The starting design is an 83-residue helical minibinder, and the modelling cannot say with confidence where it sits on its target, the HTH-type transcriptional regulator GlnR from Bacillaceae. Every structure and binding outcome here is a prediction, with no laboratory measurement behind it.

Target sequence: MKSDIPRKQACFPIRVVMDMTSLSARQIRYYEEQGLIKPSRNEGNQRMFSLDDIEKFIEIKSLIKQGVNIAGVKAIFAARQEEEMNHKDY

Starting design: DEEKIKQIKALFAFLVELIEKSKNVKIELAKKILKFLKKNVKDLPKEAKEEFRPYVRRLIEKFPNNPELSKELKELKREVFDQ

This is the structural model for those sequences.
């Protein structure tokens, strides 16, 4: 009964993401434009999102609700990526 | 619909993982997932619903005594097992 779908597998269309996050399509596209979310495209050229993407959207909403602007959200996510890159893997 | 079943299966698996591995279960996310699952399994054929029974059984075992989640889970169980 373990998950058959990896958390990074892009299998959710934008309508499902809207239901899960309570974001509008415009908000979702805006966060993609800002580089915060990078969805895949299916064979019909439709945006497809992963479970990780859905969790990121929820985190973005939470940060904005706390008063963090979009530039601050970008800085937080970038800093997390830099820490992961600077953590040497042997 | 094959894509719909794939999405439902992924959400079932994710919800089980969320409950089993997280001390900081986001009740609002779990509630939205349960409502989505309930709505979207309703019209599926019985063979597809049977694929989801192990997930529902696991969720019933793992959910805490949360009235809002328990209500949604009982309704989901009804759709998957009794219908």
């Amino acid at each position: 009964m373990k998950s058959d779908i990896p958390r990074k597998q892009a299998c959710f269309p934008i309508r499902v993401v809207m239901d899960m996050t309570s974001l509008s399509a415009r908000q979702i596209r805006y966060y993609e434009e800002q580089g915060l979310i990078k969805p895949s495209r299916n064979e019909g050229n439709q945006r497809m999102f992963s479970l990780d993407d859905i969790e990121k959207f929820i985190e973005i909403k939470s940060l904005i609700k706390q008063g963090v602007n979009i530039a601050g959200v970008k800085a937080i996510f970038a800093a997390r990526q830099e820490e992961e890159m600077n953590h040497k893997d042997y | 619909d094959e894509e719909k079943i794939k999405q439902i299966k992924a959400l079932f698996a994710f919800l089980v993982e969320l409950i089993e591995k997280s001390k900081n279960v986001k009740i609002e996310l779990a509630k939205k997932i349960l409502k989505f699952l309930k709505k979207n399994v309703k019209d599926l054929p019985k063979e597809a619903k049977e694929e989801f029974r192990p997930y529902v059984r696991r969720l019933i075992e793992k959910f805490p005594n949360n009235p809002e989640l328990s209500k949604e889970l009982k309704e989901l169980k009804r759709e998957v097992f009794d219908q």

Each design is made by swapping residues in the incumbent, the best binder so far. Target residues are always identified as such; all others belong to the binder.

## Design 1: positions 7 and 17

What happens when Gln7Asn and Glu17Asp shorten two polar side chains in helix 1?

Result: Predicted binding is reduced, and the starting design stays. Each swap keeps its functional group but loses one carbon of reach. Without a reliable pose, contacts cannot explain the decline.

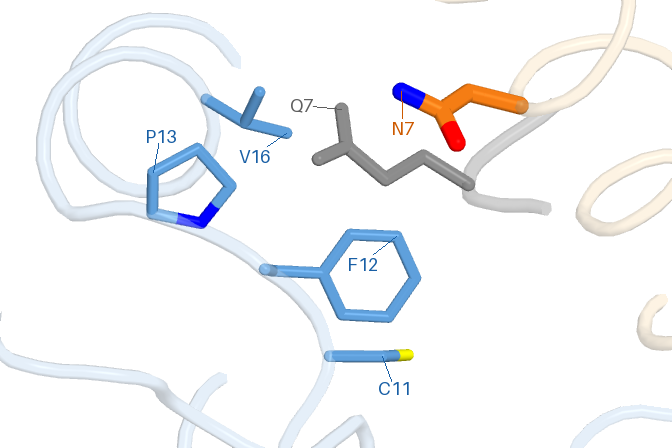
Gln7Asn with target Cys11, Phe12, Pro13 and Val16; in close-ups the old side chain is gray, the new one orange and the target's residues blue. Dashes in these pictures mark polar contacts in a single prediction; the text counts only contacts that most of the models share.

## Design 2: position 29

How does Leu29Lys in helix 2 fare?

Result: It ranks lower and is dropped. Putting a charge in place of a hydrophobic side chain may remove useful packing surface, though neither version has a dependable placement.

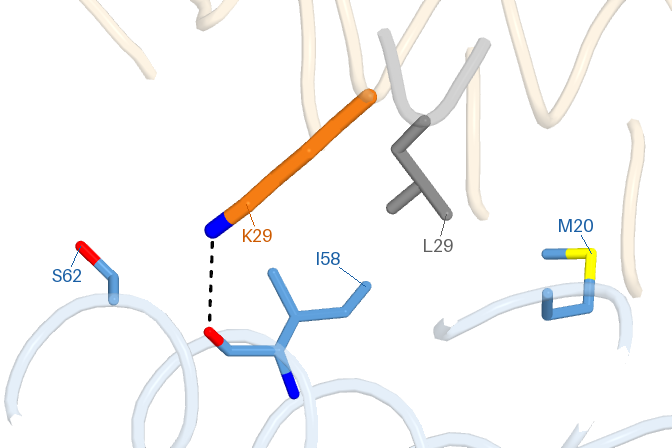
Leu29Lys with target Met20, Ile58 and Ser62.

## Design 3: positions 7 and 33

What comes of pairing Gln7Met in helix 1 with Ile33Leu in helix 2?

Result: The pair ranks worse than the incumbent. One swap removes a hydrogen-bonding amide and the other moves a hydrophobic branch, but the pose remains too uncertain to blame either.

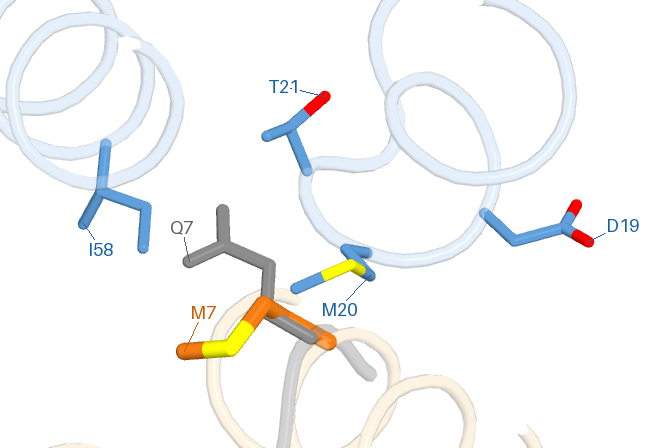
Gln7Met, with the old binder laid onto the new pose, and target Asp19, Met20, Thr21 and Ile58.

## Design 4: positions 14, 17 and 32

How do Phe14Ile and Glu17Thr in helix 1 combine with Lys32Phe in helix 2?

Result: This design is expected to be a weaker binder and is set aside. It sheds two charges, loses one aromatic ring and adds another, without settling on a site.

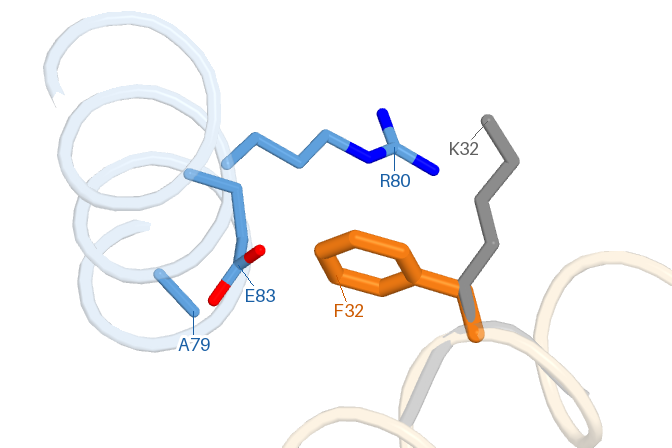
Lys32Phe, with the old binder overlaid on the new pose, and target Ala79, Arg80 and Glu83.

## Design 5: position 29

What does Leu29His do in helix 2?

Result: It ranks below the starting design. Histidine, like lysine, is more polar than leucine, so both outcomes suggest a hydrophobic preference here. No trustworthy contacts are available to confirm it.

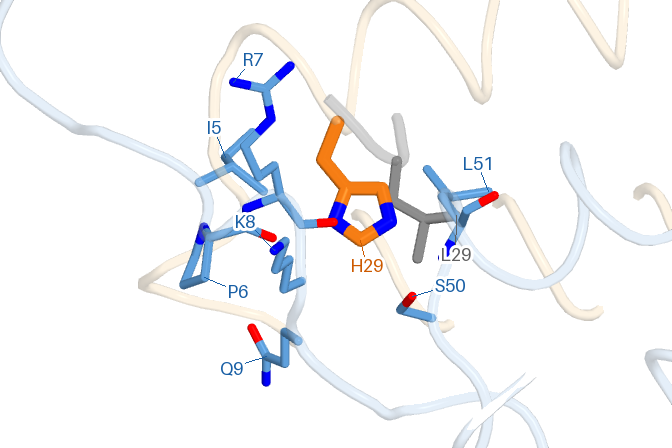
Leu29His, with the old binder superposed on the new pose, and target Ile5 through Gln9, Ser50 and Leu51.

## Design 6: positions 10 and 33

What follows from Ala10Gly in helix 1 and Ile33Phe in helix 2?

Result: Predicted binding is reduced, so neither is kept. Glycine may loosen the helix, or the larger ring may fit poorly; the unresolved pose leaves the cause open.

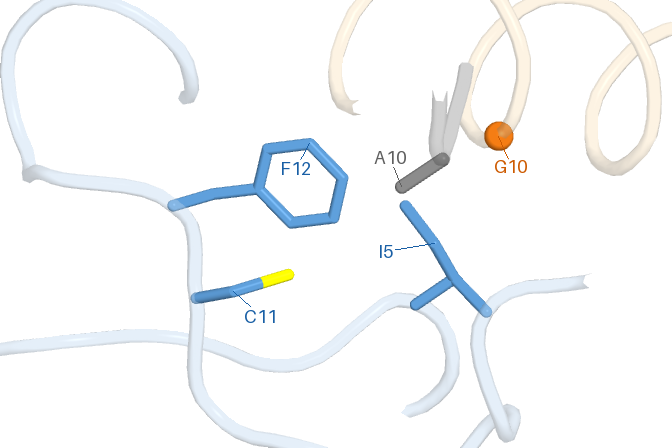
Ala10Gly with target Ile5, Cys11 and Phe12.

## Design 7: positions 13, 33 and 55

What if Ala13Arg, Ile33Phe and Tyr55Met alter helices 1, 2 and 3 together?

Result: The design ranks lower and is discarded. Both designs carrying Phe33 fall behind, but each includes other swaps and neither docks convincingly, so the ring's own effect is unknown.

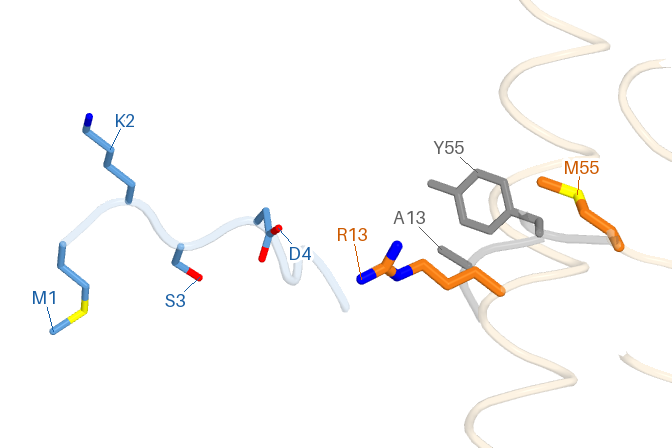
Ala13Arg and Tyr55Met with target Met1, Lys2, Ser3 and Asp4.

## Design 8: positions 9 and 11

How does the binder respond to Lys9Met and Leu11Val in helix 1?

Result: Predicted binding is essentially unchanged, and the starting design remains the incumbent. Removing a charge and trimming a hydrophobic side chain leave its placement uncertain.

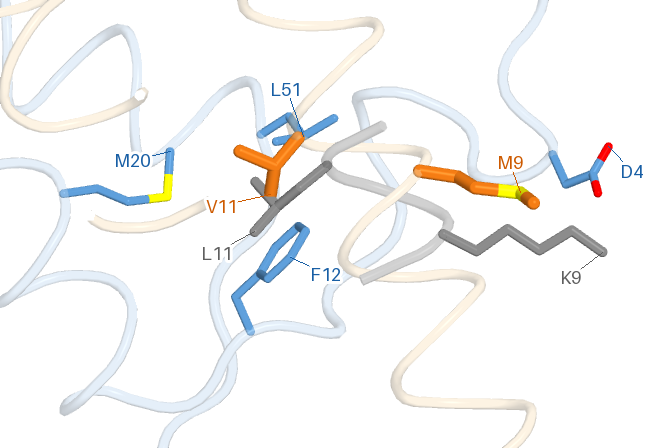
Leu11Val and Lys9Met with target Asp4, Phe12, Met20 and Leu51.

## Design 9: position 36

What is the effect of Phe36Trp, which enlarges an aromatic side chain in helix 2?

Result: Predicted binding is greatly improved, and this becomes the incumbent. The binder now adopts a well-defined pose, with Trp36 resting against target Val16, Asp19 and Met20. The broad indole ring probably covers this largely hydrophobic patch of target helix more fully than phenylalanine can. As the only swap, it earns the credit.

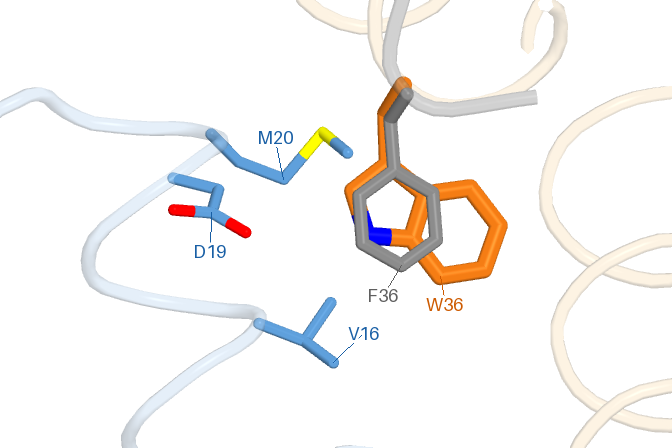
Phe36Trp with target Val16, Asp19 and Met20.

## Design 10: position 32

With Trp36 in place, what does Lys32Gly do one helical turn away?

Result: The design ranks far worse, so Lys32 stays. Lysine lies against target Met20 and hydrogen-bonds to target Ser22, whereas glycine only grazes the methionine. Losing both the packing and the polar link probably explains the drop, and glycine may also destabilize helix 2.

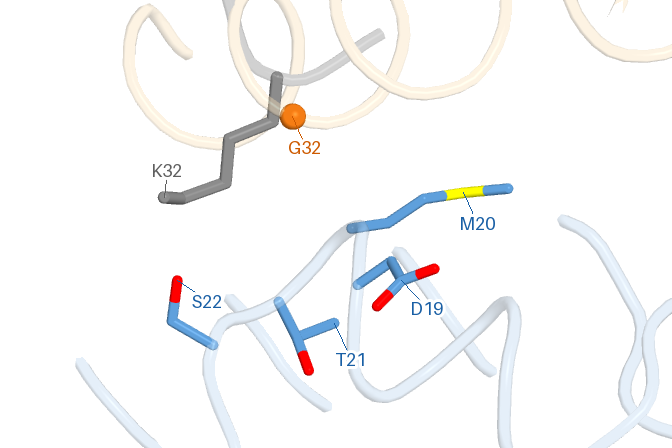
Lys32Gly with target Asp19, Met20, Thr21 and Ser22.

## Design 11: positions 17, 18 and 26

Where do Glu17His and Leu18Ile in helix 1, with Lys26Arg in helix 2, leave the binder?

Result: The modelled interface deteriorates, and the incumbent holds. His17 keeps glutamate's contact with target Ile5 but loses its salt bridge to target Arg7. Ile18 gives up leucine's faint contact with target Glu55, while Arg26 preserves lysine's salt bridge to that residue. The missing charge pair at position 17 is a plausible cause, though it is not isolated.

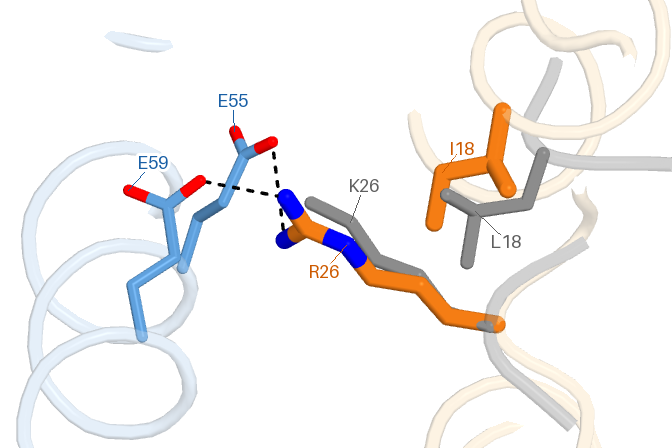
Lys26Arg and Leu18Ile with target Glu55 and Glu59.

## Design 12: positions 6 and 17

What do Lys6Arg and Glu17Val change in helix 1?

Result: A weaker binder is expected, and neither swap is retained. Position 6 shifts from target Gln9 to target Ile5. Val17 loses glutamate's packing against target Ile5 and merely brushes target Arg7, with no charge to pair with it. This again suggests that the salt bridge matters, although Arg6 may contribute.

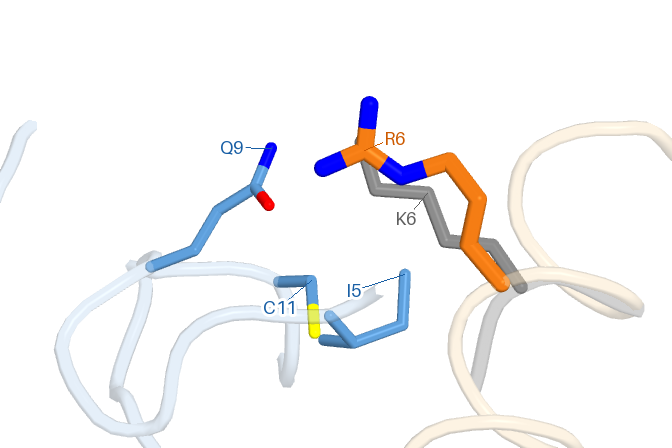
Lys6Arg with target Ile5, Gln9 and Cys11.

## Design 13: position 32

How does Lys32Met, a long but uncharged replacement in helix 2, compare?

Result: It ranks lower than the incumbent. Met32 leans on target Ile58, abandoning lysine's contacts with target Met20 and Ser22. Elsewhere, Ala13 meets target Ser3 and Trp36 gains a hydrogen bond to target Asp19, apparently without making up the loss. Taken with glycine, this suggests that position 32 needs both length and a polar tip.

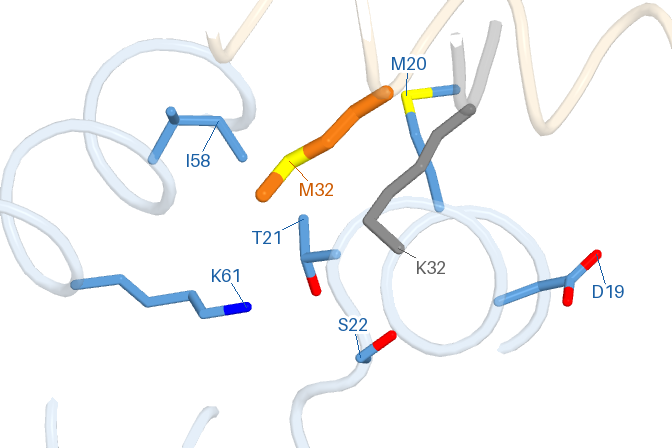
Lys32Met with target Asp19 through Ser22, Ile58 and Lys61.

## Design 14: positions 11, 29 and 36

What happens with Leu11Val in helix 1 plus Leu29Val and Trp36Ile in helix 2?

Result: Predicted binding is sharply reduced, and the swaps are rejected. In the incumbent, Leu11 meets target Phe12, Leu29 meets target Ile58, and Trp36 covers target Val16, Asp19 and Met20. With smaller, beta-branched replacements, the binder no longer has a dependable pose. Losing tryptophan is a likely cause given Design 9, but the valines may share the blame.

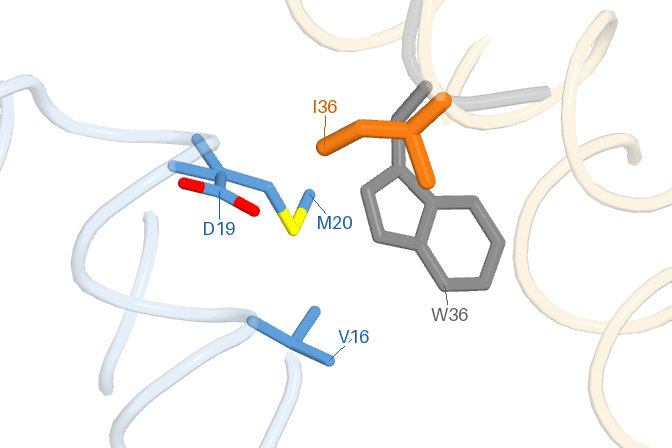
Trp36Ile with target Val16, Asp19 and Met20.

## Design 15: positions 4, 14 and 33

What about Lys4Trp and Phe14Arg in helix 1, together with Ile33Trp in helix 2?

Result: This design ranks far lower and is not kept. Its placement becomes uncertain. Beforehand, Lys4 has no lasting target contact, Phe14 lies against target Arg7, Leu51 and Glu55, and Ile33 against target Met20. Arg14 might be repelled by target Arg7, or Trp33 might crowd the methionine; these possibilities cannot be separated.

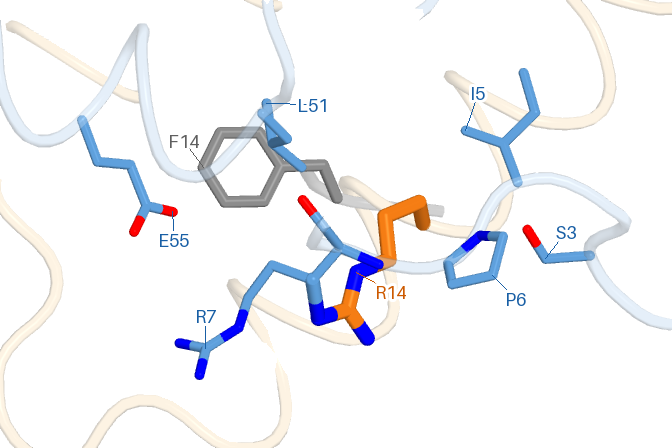
Phe14Arg with target Ser3, Ile5, Pro6, Arg7, Leu51 and Glu55.

## Design 16: positions 1 and 10

How do Asp1Ser at the N-terminus and Ala10Val in helix 1 play out?

Result: The modelled interface improves, and both swaps join Trp36 in the new incumbent. Alanine only skims target Phe12 and Leu51, while valine packs against both, plausibly filling a hydrophobic gap. Position 1 has no persistent target contact in either form, making Val10 the likelier, though unproven, contributor.

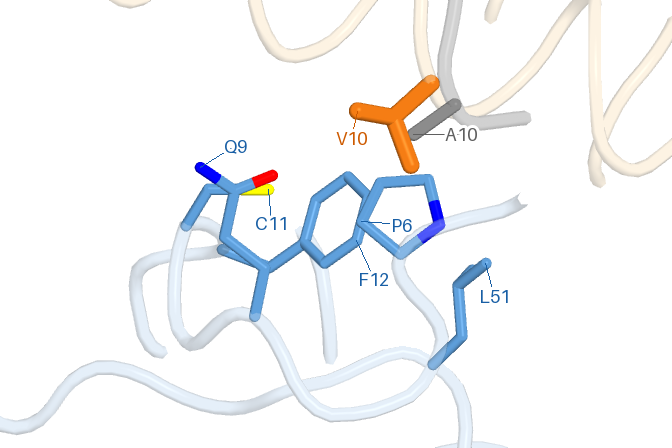
Ala10Val with target Pro6, Gln9, Cys11, Phe12 and Leu51.

## Design 17: positions 14, 16 and 54

What results from Phe14Gly and Val16Pro in helix 1, with Pro54Gly in helix 3?

Result: The design ranks higher, and all three swaps are carried forward. Phe14's packing against target Leu51 and Glu55 dwindles to Gly14's light touch on the leucine. Binder positions 16 and 54 make no sustained target contact before or after.

Along helix 1, Gln7 gains packing against target Cys11, Val10 against target Gln9, and Ala13 against target Pro6. Meanwhile, Val10 loses target Leu51 and Glu17 loses target Ile5. Removing the ring or introducing proline may let the helix settle differently. Both new residues usually weaken helices, however, and the contacts do not clearly explain the gain.

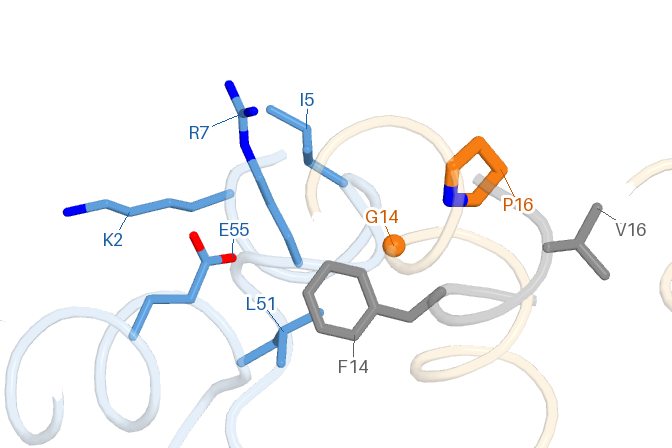
Phe14Gly and Val16Pro with target Lys2, Ile5, Arg7, Leu51 and Glu55.

## The final design

Design 17 is the best overall, ranking far above the start with a confidently predicted interface. It carries Asp1Ser, Ala10Val, Phe14Gly, Val16Pro, Phe36Trp and Pro54Gly.

Final sequence: SEEKIKQIKVLFAGLPELIEKSKNVKIELAKKILKWLKKNVKDLPKEAKEEFRGYVRRLIEKFPNNPELSKELKELKREVFDQ

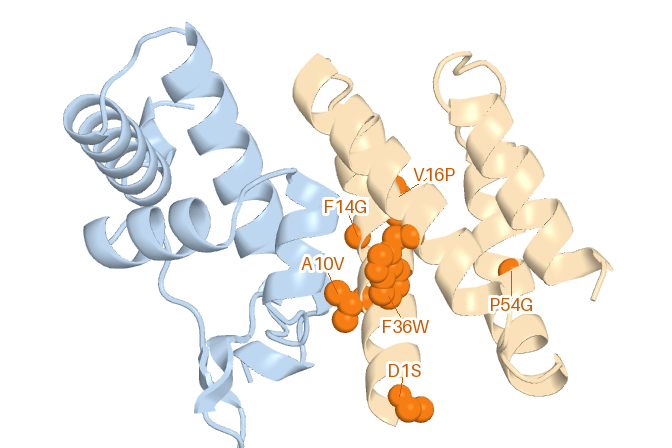
The whole final complex, with the target pale blue, the binder pale orange and side chains that differ from the start as orange spheres.

## What does GlnR want from a binder?

The predictions favor a hydrophobic face on helix 2, anchored by tryptophan at position 36 against target Val16 and Met20. That methionine also meets Leu11, Leu29, Lys32 and Ile33. Leu29 reaches target Ile54, Glu55 and Ile58 as well, and Val25 adds to the packing on target Ile58. In helix 1, the favored arrangement sets aliphatic Val10 and Leu11 against target Phe12, with Lys6 along target Gln9 and Cys11, small Ala13 on target Pro6, and Leu18 on target Glu55.

Around this core, the models favor polar side chains long enough to reach their partners. Acidic Glu17 pairs with target Arg7 and basic Lys26 with target Glu55, while Lys32 hydrogen-bonds to target Ser22 and Gln7 to the backbone of target Cys11.

Single swaps argue against lysine or histidine at position 29 and glycine or methionine at 32. Combined swaps warn more tentatively against replacing Gln7 or Glu17, enlarging Ile33, placing arginine at 14, or shrinking Leu11, Leu29 and Trp36 together. Gly14, Pro16 and Gly54 are favored only as a set, and offer no general case for putting glycine or proline in helices.